# Fitting an antibody to a dioxygenase beta subunit

How do you grip a surface where greasy side chains lie right beside charged ones? This site, on the beta subunit of an aromatic-ring-hydroxylating dioxygenase from Pseudomonadota, mixes aromatic rings with arginines, aspartates and exposed backbone. A binder has to cover the nonpolar parts without stranding polar groups away from water.

The target sequence: MSEITPEVMAQLDALQLEYMDALGRKDMDAWLATFDAEGAYVCKTLEAEERGLGIAFILDDCHDRLKDRVQFVTRVWAGTFQDYQPRHFAQRVSCQSVGEDLIEMRSNFSVMFTRSDTQKTEVFAAGQYVDLITLGKEKPLFRSKTAITDAPLMAHYMAYPI

The starting antibody Fv: VH: EVQLVESGPGLVKPSETLSLTCTVSRFSSGGVIWTWIRQPPGKGLEWIGGISNSGYTLYSSWAKSRVTISVDTSKNQFSLKLSSVTAADTAVYYCARAALDFLESEYGFDLWGQGTLVTVSS VL: DIQMTQSPSSLSASVGDRVTITCQSIKSNSAIVVGWYQQKPGKAPKLLIYEASNLQSGVPSRFSGSGSGTDFTLTISSLQPEDFATYYCAGFSLSLPIWTFGQGTKVEIK

Predicted structure:
Amino acid sequence: MSEITPEVMAQLDALQLEYMDALGRKDMDAWLATFDAEGAYVCKTLEAEERGLGIAFILDDCHDRLKDRVQFVTRVWAGTFQDYQPRHFAQRVSCQSVGEDLIEMRSNFSVMFTRSDTQKTEVFAAGQYVDLITLGKEKPLFRSKTAITDAPLMAHYMAYPI
Amino acid sequence: EVQLVESGPGLVKPSETLSLTCTVSRFSSGGVIWTWIRQPPGKGLEWIGGISNSGYTLYSSWAKSRVTISVDTSKNQFSLKLSSVTAADTAVYYCARAALDFLESEYGFDLWGQGTLVTVSS
Amino acid sequence: DIQMTQSPSSLSASVGDRVTITCQSIKSNSAIVVGWYQQKPGKAPKLLIYEASNLQSGVPSRFSGSGSGTDFTLTISSLQPEDFATYYCAGFSLSLPIWTFGQGTKVEIK
């Protein structure tokens, strides 16, 4: 059992920054690279989480599904006039060891977006990340990221991951 | 305004390949899936699969082993090939545009061709 | 793949009747976006409702959709002669992504 040192906390924060920066650049390969080989990405509403519903808006429960997500975003959405610029912000709320080399990190997040057609910047989503992170030999990677959105309808607007 | 027209042979022999082309008057820039849907006589609609302008393909689970969908944006065309056909593949085949506007939450087949009947018979 | 089950498979109704058709997704733990389509004999289907409740441009206001999660409903508030047709729901999973049609509901003149 190890306490989480300031150095490990800095590494956790760097991983989250890498995740958010990748999405801000629309670099889906860099987004995928923040996940380990058993990585998963889940997006669900707070209502679904609190009621114990087995329904998620996005359930990429293995690495091959994450790769499919990258292809869908880059090969279907690319070049649309209805694109938007996402901008992610997160603040770590807590982190704790939950296994050997496995850390749970919770963060409040907000995602702004600027529509290419209106040039207006608005809030796209707000909520909490619940992340499982493996400490690797070189750097930590997400074993899973669960984005829990406060609003019940957010998944209908998502081209880029939250 | 945008028109989709199916073309190809109306009769295909069993075990051969069904081949259809959809000609689109104007391709969208993105955010769409060019789609094939079929309807056996007297029965319901069945989604086969689709393709983006960049060649990303989606298939129903039954279609993955038998169907190839391709796109040629320079000709404003996309195509369907269905291998090893049987009488069960007799249907009206539709091409359609699936609009995927994530910002406006529009997800649907908003444009359809008139359909073409393909009969599998010896 | 997602399975979409419509109910009823057919119904008979008179002009002016209120008609309700339901659609349920099963064997899916992914959220579903639902559209409703009308098909008249010999014609291609026509989109009526997208994202469960939004009217497509040019569709009369007597058509409405509702529902979320796994259960969705199309309602025709006052049936008109031109509404006798077969109606389909189609589900789209944001996660997979794939489409699946329900088996259809035929609305006939009583």

All structures and binding effects here are predicted by computer, and none has been measured. H: and L: mark the antibody's heavy and light chains, each numbered sequentially, and residues without a prefix belong to the target. Each step makes one or more swaps in the parent sequence, the best design up to that point.

## 1. Can two leucines become amides?

The first step pairs H:L100N with L:L94Q. H:Leu100, in CDR-H3, rests against Phe72, while L:Leu94, in CDR-L3, touches Ala155 and hydrogen-bonds to Arg69 through its backbone.

The variant scores far below the parent sequence and has no reliable predicted pose. Polar amides are probably poor substitutes on these nonpolar contacts, though either swap could be responsible.

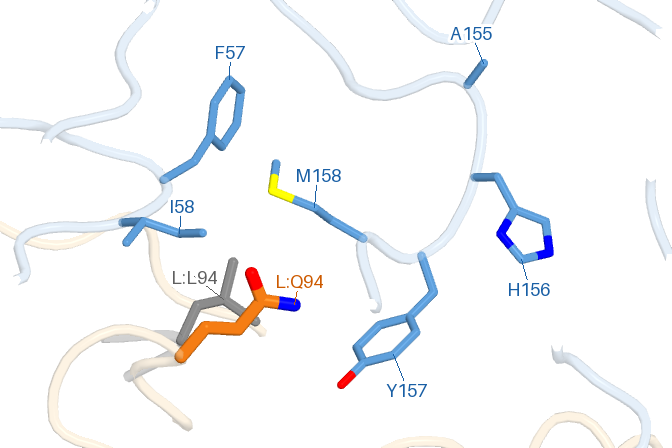
L:L94Q near Ala155, His156 and Tyr157, with the old side chain in gray, the new one in orange and target residues in blue. These views use one predicted model apiece and draw its polar contacts as dashes; a bond that most other predictions lack is treated as absent in the text.

## 2. What does one methyl group do in CDR-L3?

L:S95T alters a serine that lies against Ile58, hydrogen-bonds to the Leu59 backbone and uses its own backbone to bond with Arg69.

This swap alone ranks far worse, and the complex can no longer be placed with confidence. Threonine keeps the hydroxyl, so the likely trouble is a site too snug for its branch.

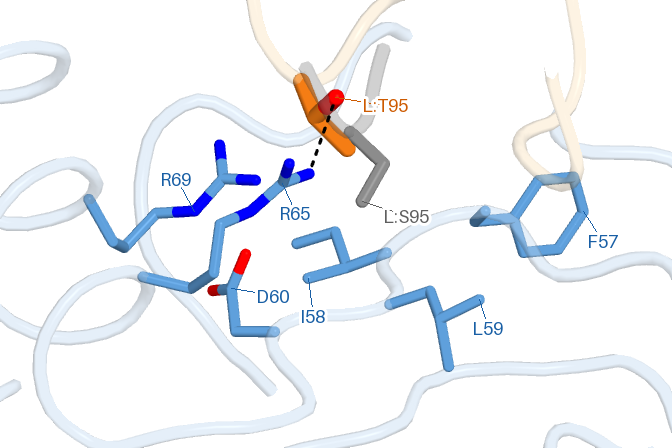
L:S95T beside Ile58, Leu59 and Arg69.

## 3. What about a shorter side chain here and a longer one there?

H:S52A removes a CDR-H2 hydroxyl that bonds to the Arg75 backbone, from a residue that also touches Val76. L:N29K replaces a CDR-L1 asparagine that pairs backbone to backbone with Ala56.

The design ranks better, and both swaps join the parent sequence. H:Ala52 only grazes the target, while L:Lys29 keeps the backbone bond and adds packing against Leu59. Lysine's long hydrocarbon stem may supply the gain, but the swaps are not tested separately.

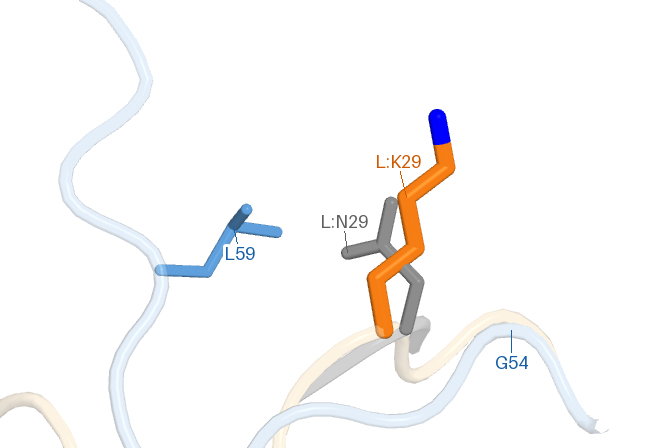
L:N29K with Gly54 and Leu59.

## 4. How do threonine and glycine fare in the heavy loops?

H:S54T changes a serine that packs and hydrogen-bonds with Arg75. H:D101G removes a CDR-H3 side chain lying against Gln82.

Together they score below the parent sequence. H:Thr54 keeps the serine's contacts, but H:Gly101 merely brushes Trp77, and neighboring H:Phe102 loses Trp77 and Ala159. A flexible glycine may be unsettling the loop.

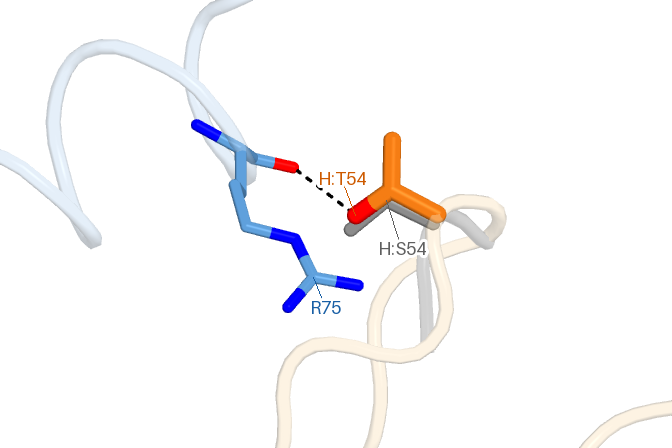
H:S54T next to Arg75.

## 5. How does the light chain respond to three swaps at once?

L:K29I replaces the lysine on Leu59 and Ala56, and L:V33L enlarges a valine touching Tyr157. L:S95D puts a charge in place of the serine bonded to the Leu59 backbone.

The result ranks far worse, with no trustworthy pose to inspect. Position L:95 is a suspect, given its response to threonine, but the other swaps may contribute.

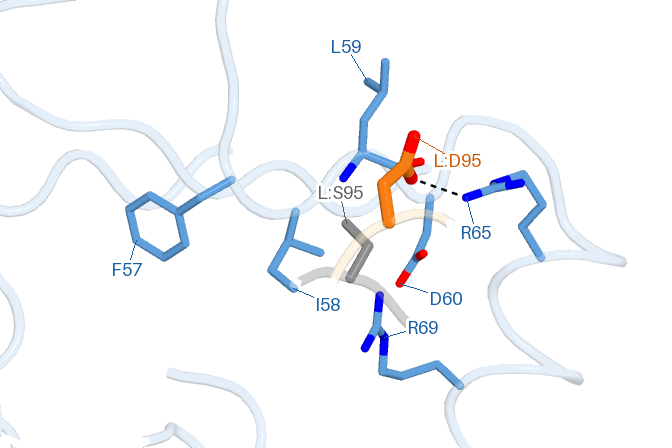
L:S95D among Ile58, Leu59, Asp60 and Arg69.

## 6. What happens when a proline becomes aromatic?

L:P97F changes a CDR-L3 proline that sits against Phe72, on a target helix.

It scores above the parent sequence and is carried forward. L:Phe97 still contacts Phe72 and now reaches Arg69, whose bond to the antibody backbone shifts from L:Ser95 to L:Leu94. A broad ring suits both an aromatic neighbor and the flat face of an arginine, which plausibly explains the gain.

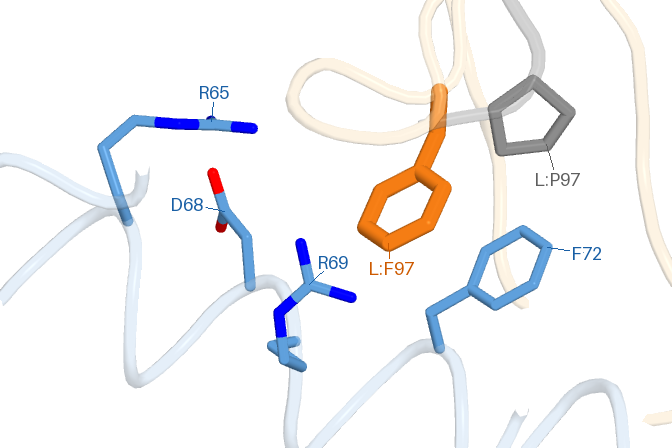
L:P97F with Arg65, Asp68, Arg69 and Phe72.

## 7. Can polar and nonpolar trade places in CDR-H3?

H:L100N again replaces the leucine on Phe72. It comes with H:E104L, which removes a glutamate that forms a salt bridge with Arg115 but also sits near the negative Asp117.

The pair falls far below the parent sequence. H:Asn100 leaves Phe72, H:Leu104 finds no lasting contact, and H:Phe102 loses Trp77, Met158 and Ala159. Any relief from Asp117 seems outweighed by the lost salt bridge and packing.

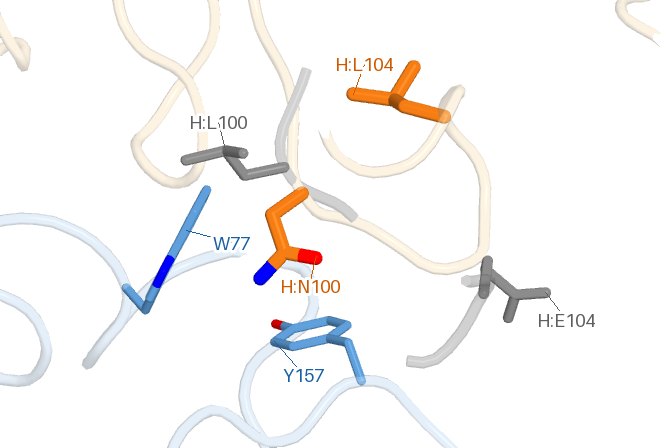
H:E104L and H:L100N with Trp77 and Tyr157, the old binder overlaid on the new pose.

## 8. What if the light chain drops an acid and adds a base?

L:E51I replaces a CDR-L2 glutamate that packs and hydrogen-bonds with Tyr157. L:F97R replaces the ring on Arg69 and Phe72.

This variant ranks far worse. L:Ile51 makes no stable contact, while L:Arg97 stays on Phe72 and forms a salt bridge with Asp68, at the price of approaching the positive Arg69. That repulsion and the missing hydrogen bond could each hurt.

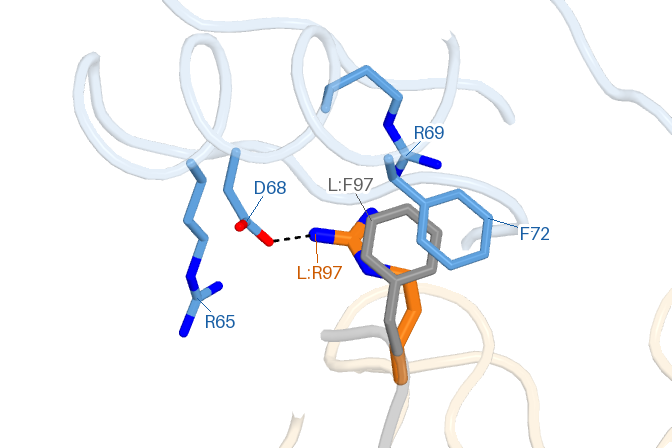
L:F97R facing Asp68, Arg69 and Phe72.

## 9. How do bulk and rigidity play out near the helix?

H:I33W enlarges a CDR-H1 isoleucine resting on Val76. H:G55P stiffens a CDR-H2 glycine that skims Arg75.

The score lands far below that of the parent sequence. H:Trp33 reaches both Val76 and Phe72, but H:Pro55 has no steady contact, and H:Ser54 loses the bond from its backbone to Arg75. Proline may distort the turn, or tryptophan may crowd the helix.

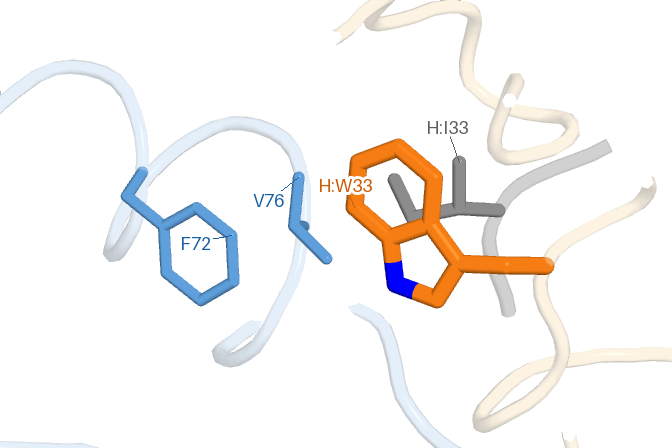
H:I33W with Phe72 and Val76.

## 10. Does it matter where the CDR-L3 ring sits?

L:L96F puts a ring in place of a leucine touching Arg65, while L:F97P removes the one on Arg69 and Phe72. L:K29N restores asparagine where lysine packs against Leu59.

The combination ranks worse. L:Phe96 meets Asp68 and Phe72, L:Pro97 touches only Phe72, and L:Asn29 bonds to the Ala56 backbone without reaching Leu59. The relocated ring apparently cannot make up for the two reversions.

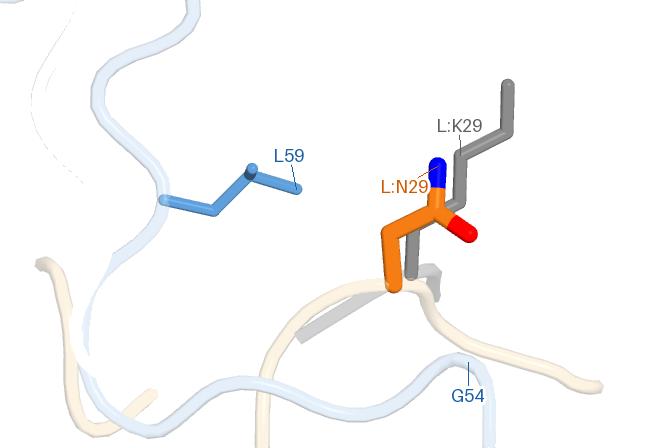
L:K29N with Gly54 and Leu59.

## 11. What does methionine do in CDR-L1?

L:A31M lengthens an alanine that touches Phe57 and pairs with the Ala56 backbone.

The variant scores about level with the parent sequence, which stays in place. L:Met31 keeps both interactions and adds Ile55. The backbone bond is available to either residue, and the added contact may be too exposed to count for much.

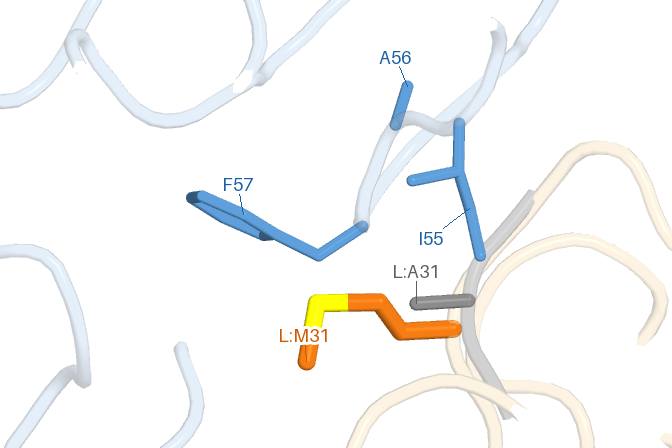
L:A31M alongside Ile55, Ala56 and Phe57.

## 12. What follows from trimming CDR-H3?

H:L100A shortens the leucine on Phe72, and H:F102L replaces a ring touching Phe72, Trp77, Tyr157, Met158 and Ala159. In CDR-H2, H:G55Q adds a side chain at the fringe of Arg75.

The trio ranks far worse. H:Ala100 moves onto Trp77, H:Leu102 leaves the ring's partners and just grazes Phe81 and Asp117, and H:Gln55 gains nothing. CDR-H3 appears to have slipped from its seat, though no single swap can be blamed.

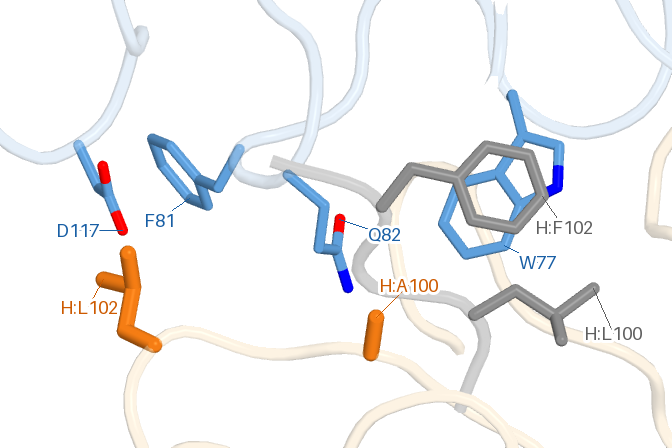
H:F102L and H:L100A with Trp77, Phe81, Gln82 and Asp117, the old binder overlaid on the new pose.

## 13. Do small changes in the two CDR1 loops register?

H:G30S alters a glycine in faint contact with Val76 and Thr80. L:S30A alters a serine that skims Ile55, Ala56, Phe57 and Leu59.

The ranking is essentially unchanged, and neither swap is kept. H:Ser30 settles against Thr80, while L:Ala30 remains marginal. Both positions seem peripheral enough to accept another small residue.

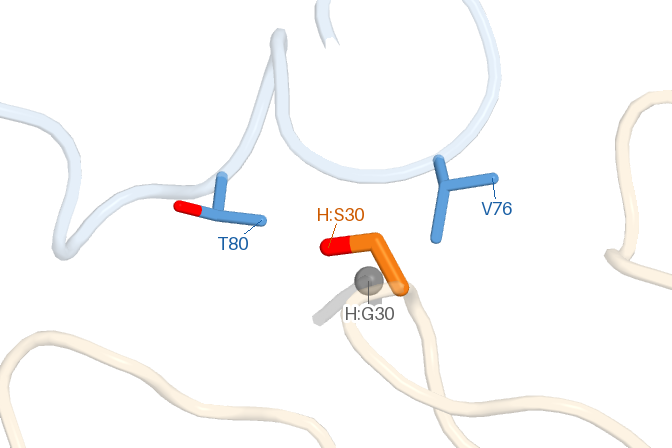
H:G30S near Val76 and Thr80.

## 14. Can CDR-H2 do without two hydroxyls?

H:S54F replaces the serine bonded to Arg75, and H:Y56F alters a tyrosine lying across Gln71, Arg75 and Val76. Alongside them, H:I33V shortens the isoleucine on Val76.

The design scores far below the parent sequence. H:Phe56 keeps the tyrosine's packing, but H:Phe54 cannot bond to the Arg75 backbone as the hydroxyl does, and H:Val33 hardly reaches Val76. Those two losses are the likeliest explanation.

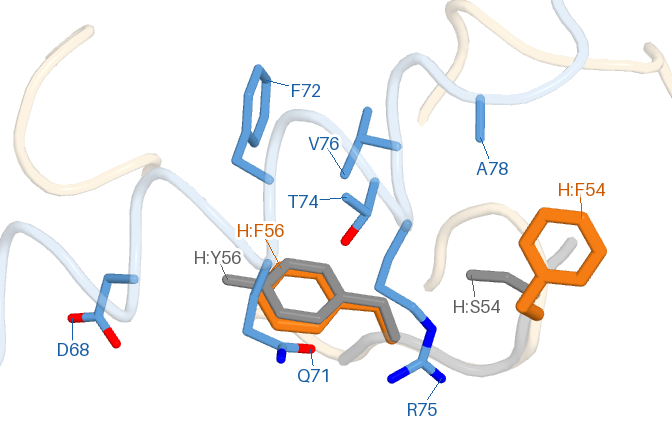
H:Y56F and H:S54F with Gln71, Phe72, Arg75 and Val76.

## 15. What does proline do in the middle of CDR-H3?

H:F102P replaces the ring nestled among Phe72, Trp77, Tyr157, Met158 and Ala159. H:D101Q neutralizes the aspartate on Gln82, and H:S54T revisits the serine on Arg75.

The three together rank better and enter the parent sequence. H:Pro102 packs only on Trp77 and Ala159, H:Gln101 brushes Gln82, and H:Thr54 preserves the Arg75 bonds. New hydrogen bonds run from the H:Leu100 backbone to Trp77 and from the H:Leu103 backbone to Arg115. Proline may hold the loop in a shape that offers these bonds, although its share of the gain is not isolated.

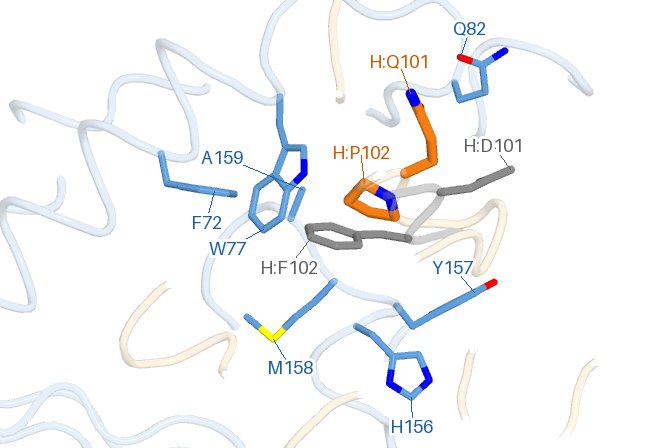
H:F102P and H:D101Q with Trp77, Gln82, Tyr157 and Ala159.

## 16. Is arginine different from lysine in CDR-L1?

L:K29R changes the lysine that packs on Leu59 and bonds to the Ala56 backbone. L:S30G strips its lightly touching neighbor of a side chain.

The pair ranks about even with the parent sequence and is set aside. L:Arg29 keeps Leu59 and gains a salt bridge with Asp61 but loses the Ala56 bond, while L:Gly30 stays marginal. The gains and losses may simply cancel.

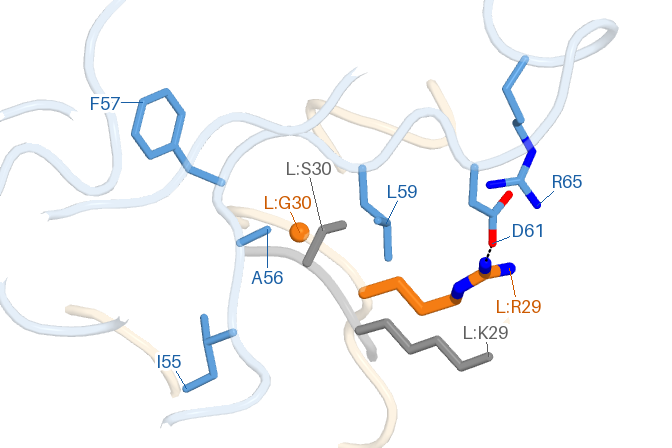
L:K29R and L:S30G with Ala56, Leu59 and Asp61.

## 17. What does a nonpolar side chain do at the edge of CDR-H1?

H:S29I replaces a serine with no consistent target contact.

The score barely moves, so the parent sequence stands. H:Ile29 reaches Phe81, but the H:Leu103 backbone loses its bond to Arg115, perhaps offsetting the new packing.

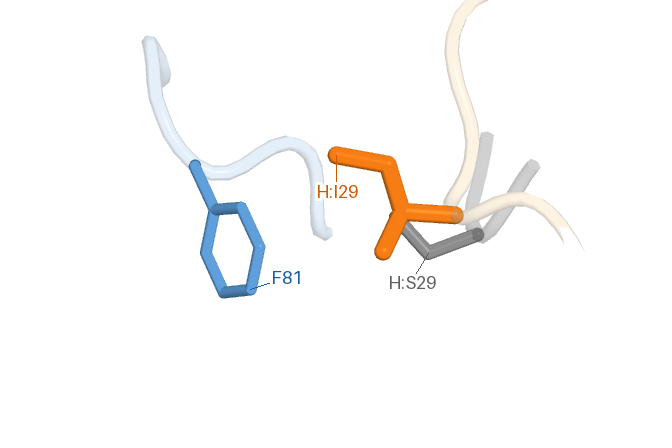
H:S29I beside Phe81.

## What this target wants

The best design comes from step 15 and ranks far better than the start, with a confidently predicted interface. It carries H:S52A, H:S54T, H:D101Q, H:F102P, L:N29K and L:P97F.

Its sequence: VH: EVQLVESGPGLVKPSETLSLTCTVSRFSSGGVIWTWIRQPPGKGLEWIGGIANTGYTLYSSWAKSRVTISVDTSKNQFSLKLSSVTAADTAVYYCARAALQPLESEYGFDLWGQGTLVTVSS VL: DIQMTQSPSSLSASVGDRVTITCQSIKSKSAIVVGWYQQKPGKAPKLLIYEASNLQSGVPSRFSGSGSGTDFTLTISSLQPEDFATYYCAGFSLSLFIWTFGQGTKVEIK

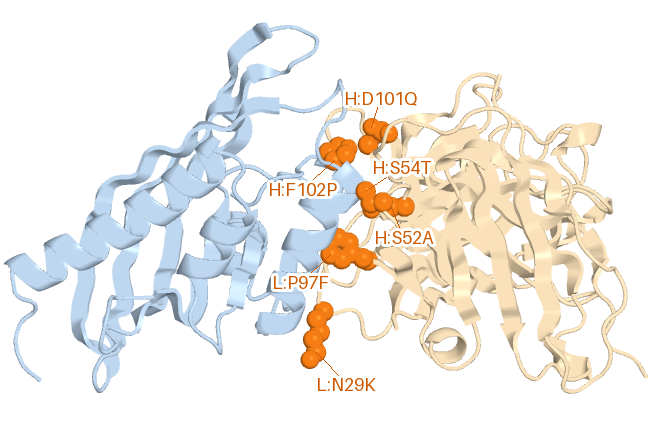
The final complex, with the target in pale blue, the binder in pale orange and side chains that differ from the start as orange spheres.

The predictions favor nonpolar cover for the helix bearing Phe72 and Val76: H:Ile33, H:Tyr56, H:Leu100 and an aromatic ring at L:97 that also meets Arg69. They favor small hydroxyl residues facing exposed backbone, with serine at L:95 for Leu59 and serine or threonine at H:54 for Arg75. A long stem at L:29 appears to suit Leu59.

In CDR-H3, the preferred model has H:Pro102 against Trp77 and Ala159, flanked by leucines whose backbones bond to the target. It retains H:Glu104 for Arg115 and L:Glu51 for a hydrogen bond to His156.

The clearest thing to avoid is threonine at L:95. Evidence from combined swaps also argues against aspartate there, polar or shortened residues at H:100, arginine at L:97, and replacing either of those glutamates or H:Gly55. Extra contacts at the rim bring little predicted benefit.